Antibody Fv design against a Chryseobacterium DNA repair protein

Target sequence: MEILVSYNTNNQSRIRITNHKEAYELIIKNWNLNIIEFQEECKVILMNKGNYVLGIYDVSKGGIDSSVVDIRIILAVALKCNATQLILVHNHPGGNLNPSSSDINITEKLKKACELLNLSLLDHLIITKHHYYSLNDENKFL

Starting Fv, with VH and VL each numbered sequentially: VH: QVQLVQSGAEMKKPGASVKVSCKASGYTSTLYVDHWVRQAPGQGLEWMGWIFPVYDLINYAQKFQDWVTMTRDTSINTAYMELRLRSDDTAVYYCARVQFDEDGRERVDWGQGTLVTVSS VL: DIQMTQSPSFLSASVGDRVTITCRASQGINKRLAWYQQKPGKAPKLLIYAASSLARGVPSRFGGSGSGTEFTLTISSLQPEDFATYYCQQRFGAPLTFGPGTKVEIK

A model of the two together, with the target as the first chain:
Amino acid sequence: MEILVSYNTNNQSRIRITNHKEAYELIIKNWNLNIIEFQEECKVILMNKGNYVLGIYDVSKGGIDSSVVDIRIILAVALKCNATQLILVHNHPGGNLNPSSSDINITEKLKKACELLNLSLLDHLIITKHHYYSLNDENKFL
Amino acid sequence: QVQLVQSGAEMKKPGASVKVSCKASGYTSTLYVDHWVRQAPGQGLEWMGWIFPVYDLINYAQKFQDWVTMTRDTSINTAYMELRLRSDDTAVYYCARVQFDEDGRERVDWGQGTLVTVSS
Amino acid sequence: DIQMTQSPSFLSASVGDRVTITCRASQGINKRLAWYQQKPGKAPKLLIYAASSLARGVPSRFGGSGSGTEFTLTISSLQPEDFATYYCQQRFGAPLTFGPGTKVEIK
Repeated sequence: MEILVSYNTNNQSRIRITNHKEAYELIIKNWNLNIIEFQEECKVILMNKGNYVLGIYDVSKGGIDSSVVDIRIILAVALKCNATQLILVHNHPGGNLNPSSSDINITEKLKKACELLNLSLLDHLIITKHHYYSLNDENKFL
Repeated sequence: QVQLVQSGAEMKKPGASVKVSCKASGYTSTLYVDHWVRQAPGQGLEWMGWIFPVYDLINYAQKFQDWVTMTRDTSINTAYMELRLRSDDTAVYYCARVQFDEDGRERVDWGQGTLVTVSS
Repeated sequence: DIQMTQSPSFLSASVGDRVTITCRASQGINKRLAWYQQKPGKAPKLLIYAASSLARGVPSRFGGSGSGTEFTLTISSLQPEDFATYYCQQRFGAPLTFGPGTKVEIK
């Protein structure tokens, strides 16, 4: 079951993300740590222009290739909740932080689609239980 | 090079609908967004919405949400805009295709426009 | 909705003049602004995207600048073929609103 956190504009706790470290700190609190070393999962952080988090959407279980990650659904969810900025996140159960060719391909595909819709894919984080790799920080975000 | 050719001018009464077509020809990538923009006589440009065919996504300006339907037929490279007409909908209706060229630069190609005249 | 304004509404200039057109947004739009040229009876033509990036085939006498809420289009040496109406468009959020246009006439 996929869960979308509702958009709130006032009177509730709001989470703001301004860098990839803050994104990791948020996402690890929203990850099932019991299976992070066993099951590959993909999530997207949805944000507004003020860098406030609108929600975290569960994209897939079982990998990041095109058979499991549906860019159509990511974009539809982003538009529905009025997100303007996205961060893609997935874990590597084996602990290797290096991006695969599939990770790079899906990132470039999502980035270009976002640009056509006037959305921004800000980063793609590869995470493990204790560490992360930011594609943007490592200059892989071409 | 993409060329967008629109259907011909239409004369309609209020309450009727019009369906304007926009046929693409030439080599294009599959990653593009088609926009619809109108211009009333002597006036500026007004954005109506877009359709993103590869992901089957549509976004209408709120003003048109209940009046416009945007569709496409990718087998003949044609986008459609159907509008339920009111008396103030006389305008030239344009389709415009946004995509990136091979160098990563934005490219916008426009159709020639379709005059829709609404008269009682 | 993000309102866009342009100034001036109309200007008249001689061939060779430097022309500057200003576009203002009712809220910050970063650099998500495009400029279009439209000649009478013709479809618009993209000149500049992302506030300052020149579209393919557009003469280098056209330039754009700005960020946030205020943007300019500059024609460094006006040519006879530059007689047109110029529109800005914000690309920040739907509806993707246009400015009201600036009509440029050549003396």

All structures and outcomes here are computed predictions, not laboratory measurements.

Round 1. Honestly, VH Leu31Glu + Tyr32His + Asp56Gly + Phe100Tyr looks like a large step backward in predicted binding. In the starting design, VH Leu31 rests against target Lys112 and Leu116, and VH Phe100 against target Glu115 and Leu116. The variant cannot be placed reliably. Added polarity around target Leu116 may be responsible, but the four edits cannot be separated.

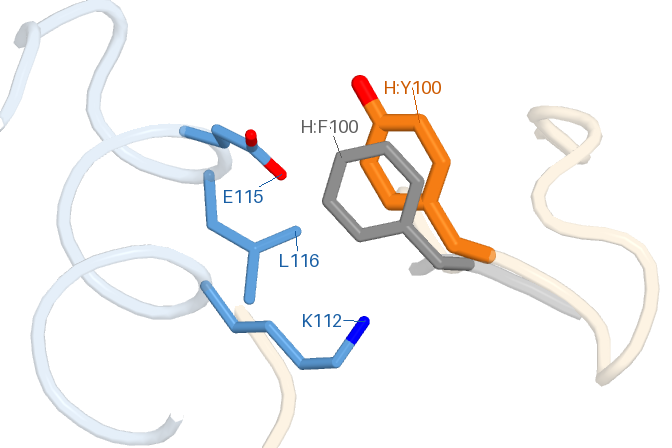
VH Phe100Tyr overlaid on the earlier pose by target Lys112, Glu115 and Leu116, with the old side chain gray, the new orange and the target blue. Dashes in these pictures mark polar contacts in a single prediction; the discussion ignores those that don't recur across predictions.

Round 2. Predicted affinity after VH Tyr55Leu: reduced. The CDR-H2 tyrosine lies against target Ile71, Arg72 and Leu75, with a backbone hydrogen bond to Arg72. Leucine reaches only target Arg72 and Ala76. Despite some new contacts nearby, VH Phe52 loses target Ala113 and Leu116, suggesting that the tyrosine helps seat the whole loop.

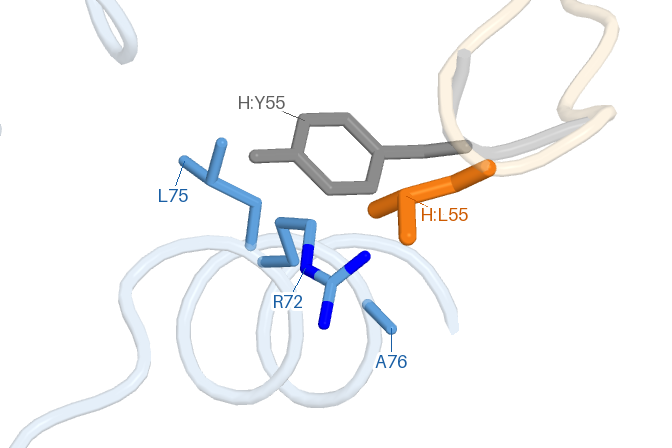
VH Tyr55Leu with target Arg72, Leu75 and Ala76.

Round 3. VH Leu31Glu + VL Arg32Lys + Phe92Leu + Leu96Thr on the target: probable severe impairment of modelled binding. In the incumbent, VL Arg32 hydrogen-bonds to target Ser120 and VL Phe92 leans on target Lys49. No dependable pose emerges for the variant. Sharing VH Leu31Glu with round 1 makes that edit a suspect, though neither round isolates it.

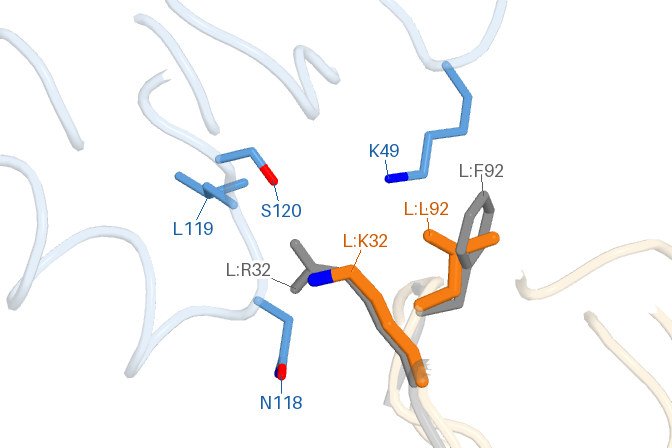
VL Arg32Lys and Phe92Leu overlaid on the earlier pose near target Lys49, Asn118 and Ser120.

Round 4. VH Phe100Leu + VL Asn30Tyr + Ser53Thr + Phe92Leu looks like an improvement in predicted binding and becomes the incumbent. VH Leu100 in CDR-H3 keeps target Leu116 and trades Glu115 for Lys112, whose hydrocarbon stem could suit an aliphatic partner. VL Leu92 gives up target Lys49 and only grazes Asn118. VL positions 30 and 53 have no stable contact before or after. Credit belongs to the set.

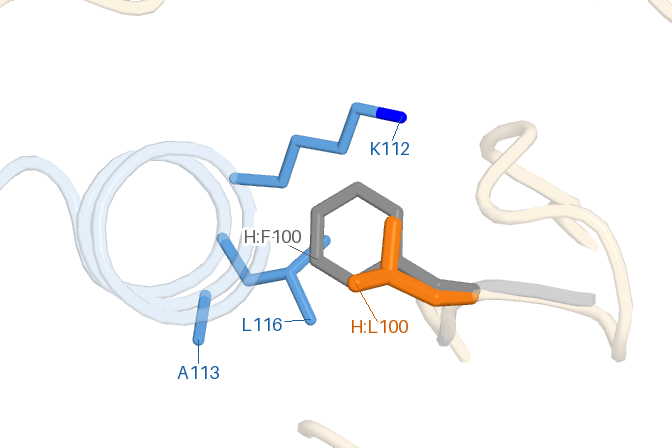
VH Phe100Leu with target Lys112, Ala113 and Leu116.

Round 5. Computed affinity after VH Leu31Glu alone: reduced. The CDR-H1 leucine sits on target Leu116, whereas glutamate merely brushes Leu116 and Lys112. The nearby lysine might seem to invite an acid, but nonpolar cover for target Leu116 appears to matter more.

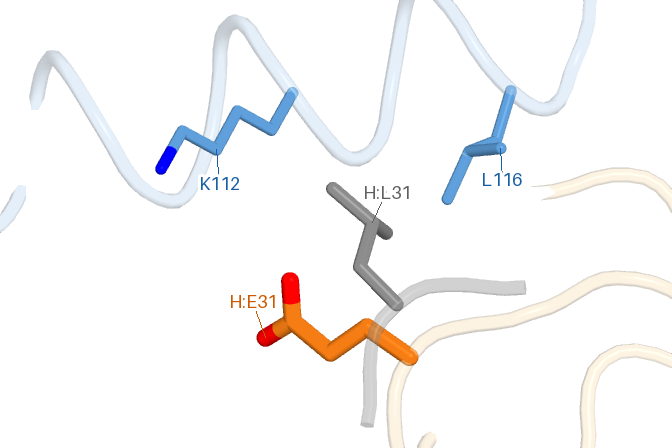
VH Leu31Glu with target Lys112 and Leu116.

Round 6. VH Tyr55Thr + Leu100Asn + VL Leu92Glu + Leu96Phe on the target: probable severe impairment, with no trustworthy pose predicted. Of the four replaced residues, only VH Leu100 has firm contacts in the incumbent, with target Lys112 and Leu116. Polar asparagine plausibly suits that spot poorly, although the other edits may contribute.

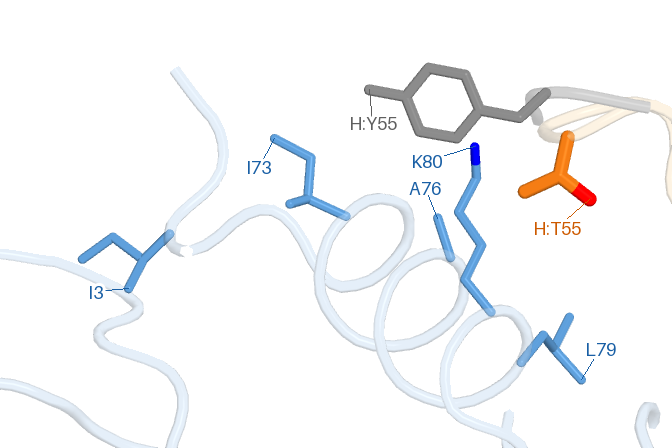
VH Tyr55Thr with target Ile73, Ala76, Leu79 and Lys80.

Round 7. VH Leu100Met + VL Arg32Glu + Arg91Gln + Leu92Tyr looks like a big step backward in modelled binding. The set replaces VL Arg32, which hydrogen-bonds to target Ser120, with an acid that cannot donate such a bond. It also removes VL Arg91 from beside target Asn118. The variant has no reliable pose, so blaming the lost arginines is only a guess.

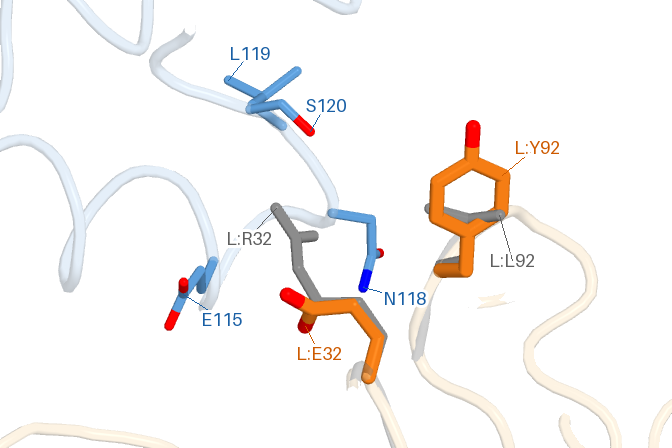
VL Arg32Glu and Leu92Tyr overlaid on the earlier pose near target Glu115, Asn118 and Ser120.

Round 8. Expected affinity after VH Tyr55Asn: reduced. Neither asparagine nor this incumbent's tyrosine holds a stable target contact, so the contacts do not explain the loss. Together with round 2, it suggests a preference for the large aromatic side chain.

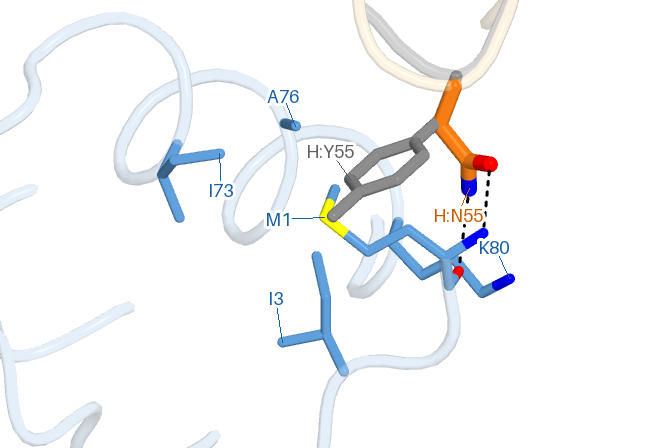
VH Tyr55Asn with target Ile3, Ile73, Ala76 and Lys80.

Round 9. VL Leu92Ala on the target: a probable wash in predicted binding, so the incumbent stays. Both side chains just skim target Asn118, and leucine's extra bulk in CDR-L3 seems to add little here.

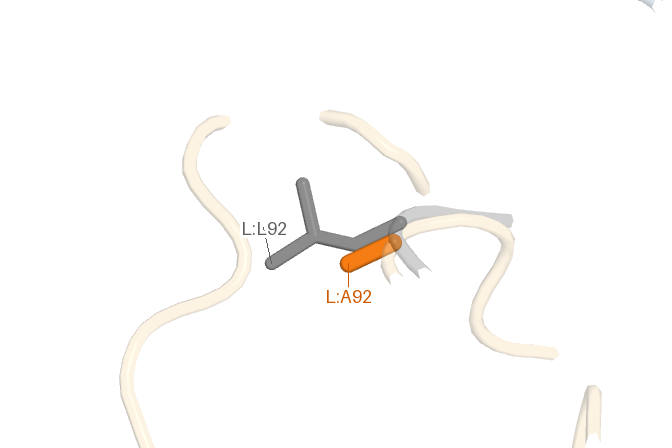
VL Leu92Ala, with no target residue close enough to draw.

Round 10. Honestly, VH Val54Asn + Leu57Ala + Leu100Ile + Gly104Phe looks like a large step backward in computed binding. VH Ile100 keeps leucine's partners, and VH Phe104 adds contact with target Glu108 and Lys109. VH Asn54 grazes target Arg72, while shortening VH Leu57 exchanges target Ala76 for Leu79. These changes do not account for so large a loss, and the added contacts evidently fail to offset it.

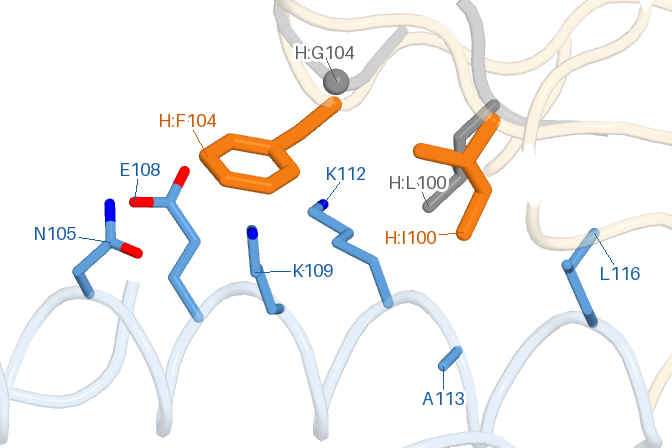
VH Leu100Ile and Gly104Phe with target Glu108, Lys109, Lys112 and Leu116.

Round 11. Predicted affinity after VH Phe52Ile: sharply reduced. Phenylalanine rests on target Leu117. Isoleucine keeps that contact and adds Leu79, but the pose shifts. VH Tyr55 gains contacts, while VH Leu57 loses target Ala76 and VH Leu100 loses target Leu116. The flat ring probably sets how the Fv sits on these helices in a way that a branched side chain cannot.

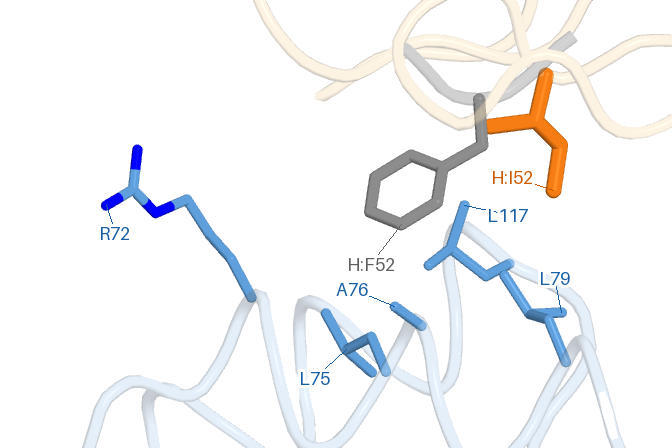
VH Phe52Ile with target Leu75, Ala76, Leu79 and Leu117.

Round 12. VL Leu96Tyr on the target: a probable wash in modelled binding, and it is not kept. Leucine brushes target Asn118, and tyrosine adds only a glancing touch on Leu117. The position seems to have room for a ring without rewarding it.

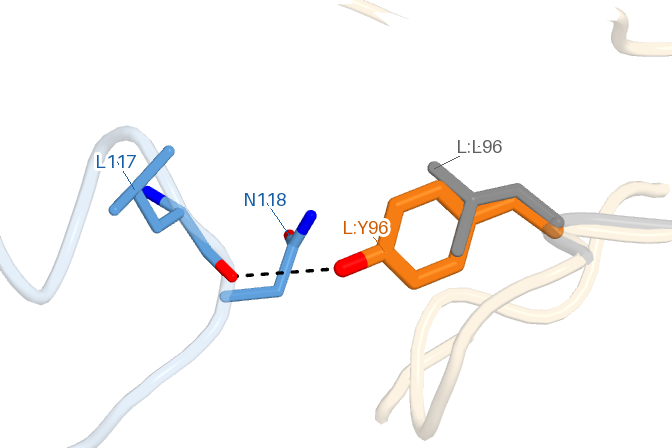
VL Leu96Tyr with target Leu117 and Asn118.

Round 13. VH Gln99Thr looks like a wash in predicted binding and is dropped. Both polar residues lie at the fringe of target Leu116. A hydrogen bond appears elsewhere, from VL Tyr30 to the backbone of target Gly50, without evident benefit.

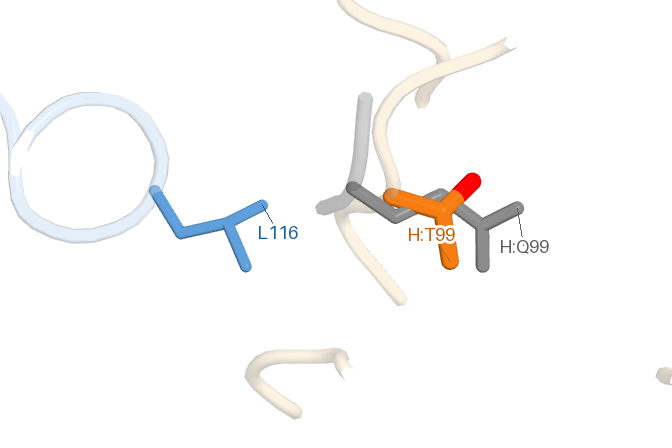
VH Gln99Thr with target Leu116.

Round 14. Computed affinity after VH Leu31Tyr: essentially unchanged, so leucine stays. Tyrosine retains target Leu116, extends over Lys109, Lys112 and Ala113, and hydrogen-bonds to the Lys109 backbone. Read with round 5, this suggests that covering target Leu116 is what counts, and that further reach earns little.

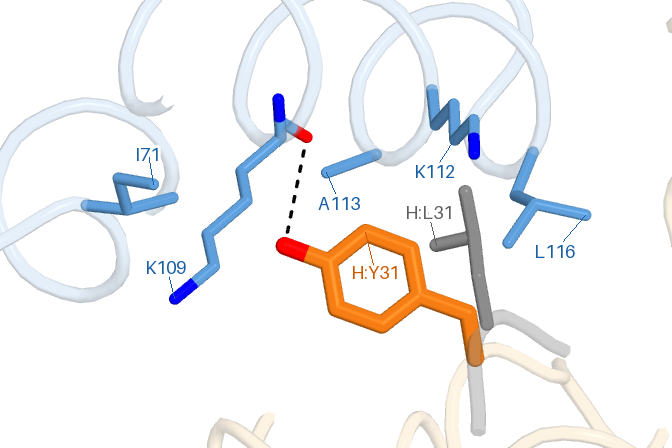
VH Leu31Tyr with target Lys109, Lys112, Ala113 and Leu116.

Round 15. VL Pro95Asn on the target: probable improvement in predicted binding, making it the new incumbent. Neither residue has a stable target contact. However, VL Gly93 gains a backbone-to-backbone hydrogen bond with target Asn118, and VH Leu100 picks up target Glu115. Removing proline's ring constraint may let CDR-L3 settle against the target loop.

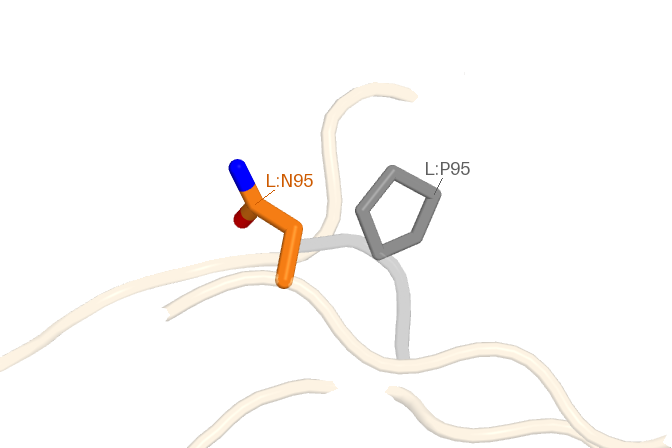
VL Pro95Asn, with no target residue close enough to draw.

Round 16. VH Val54Glu + VL Arg32Lys + Leu92Phe + Leu96Thr looks like a wash in modelled binding, and the incumbent stands. VL Arg32 hydrogen-bonds to target Ser120 and the Asn118 backbone, whereas lysine only grazes Ser120. VL position 92 rests on target Lys49 either way, but VL Tyr30 loses its hold on that lysine. VH Glu54 and VL Thr96 make no stable contact. The lost bonds may be dispensable, or offset within the set.

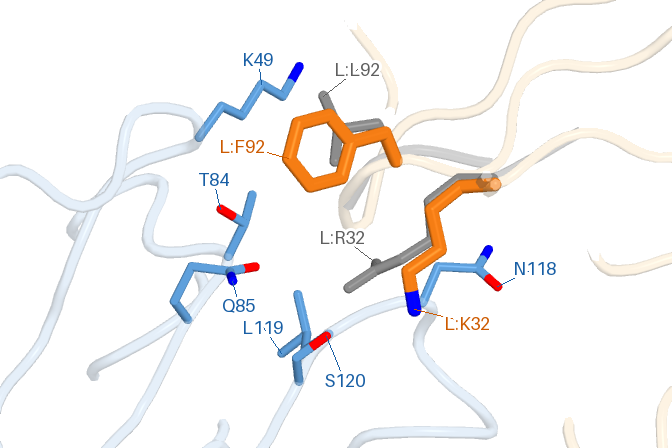
VL Leu92Phe and Arg32Lys with target Lys49, Asn118 and Ser120.

Round 17. Expected affinity after VH Tyr32Thr + Val33Ala + Phe52Met + Leu100Phe: sharply reduced, with no credible pose. All four replaced residues touch target Leu116, VH Tyr32 only lightly, and VH Phe52 also covers Ala113 and Leu117. Reshaping so much of this hydrophobic cluster probably spoils its fit, though no single edit can be blamed.

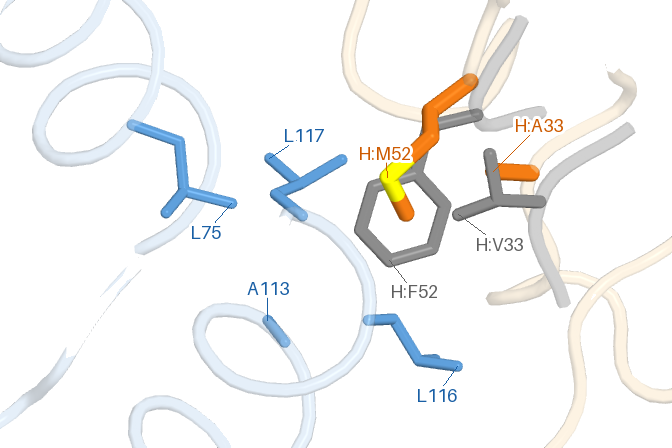
VH Phe52Met and Val33Ala overlaid on the earlier pose near target Ala113, Leu116 and Leu117.

The best design is the round 15 incumbent, carrying VH Phe100Leu + VL Asn30Tyr + Ser53Thr + Phe92Leu + Pro95Asn. It is predicted to bind far better than the start, and its interface is modelled with confidence.

Final sequence: VH: QVQLVQSGAEMKKPGASVKVSCKASGYTSTLYVDHWVRQAPGQGLEWMGWIFPVYDLINYAQKFQDWVTMTRDTSINTAYMELRLRSDDTAVYYCARVQLDEDGRERVDWGQGTLVTVSS VL: DIQMTQSPSFLSASVGDRVTITCRASQGIYKRLAWYQQKPGKAPKLLIYAASTLARGVPSRFGGSGSGTEFTLTISSLQPEDFATYYCQQRLGANLTFGPGTKVEIK

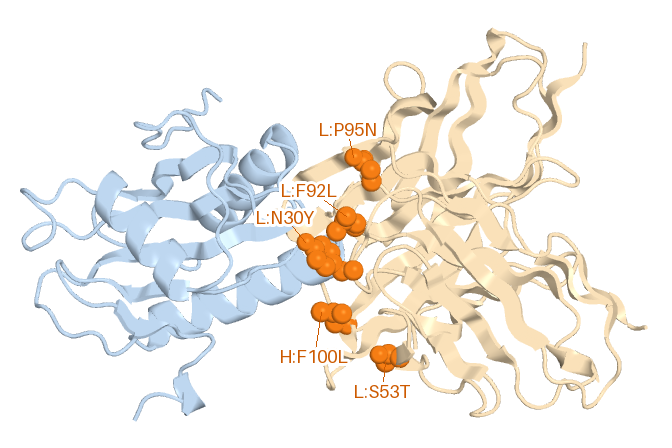
The final complex, with the target pale blue, the binder pale orange and side chains that differ from the start as orange spheres.

The predictions favor a nonpolar VH surface over the target's helices. VH Leu31, Val33, Phe52 and Leu100 surround target Leu116, while VH Trp50, Phe52, Tyr55 and Leu57 together cover target Ile71, Arg72, Leu75, Ala76, Leu79 and Leu117. Single edits support aromatic rings at VH 52 and 55, and leucine or tyrosine at VH 31. Leucine at VH 100 is supported only as part of a set.

Along the target's loops, the favored contacts are more polar. VL Gln27 and Tyr30 hydrogen-bond to target Lys49, VL Arg32 to target Asn118 and Ser120, and the VL Gly93 backbone to target Asn118. Asparagine is preferred to proline at VL 95, while VL 92, VL 96 and VH 99 appear tolerant. The predictions argue against an acid at VH 31, smaller side chains at VH 52 or 55, and reshaping several residues around target Leu116 at once.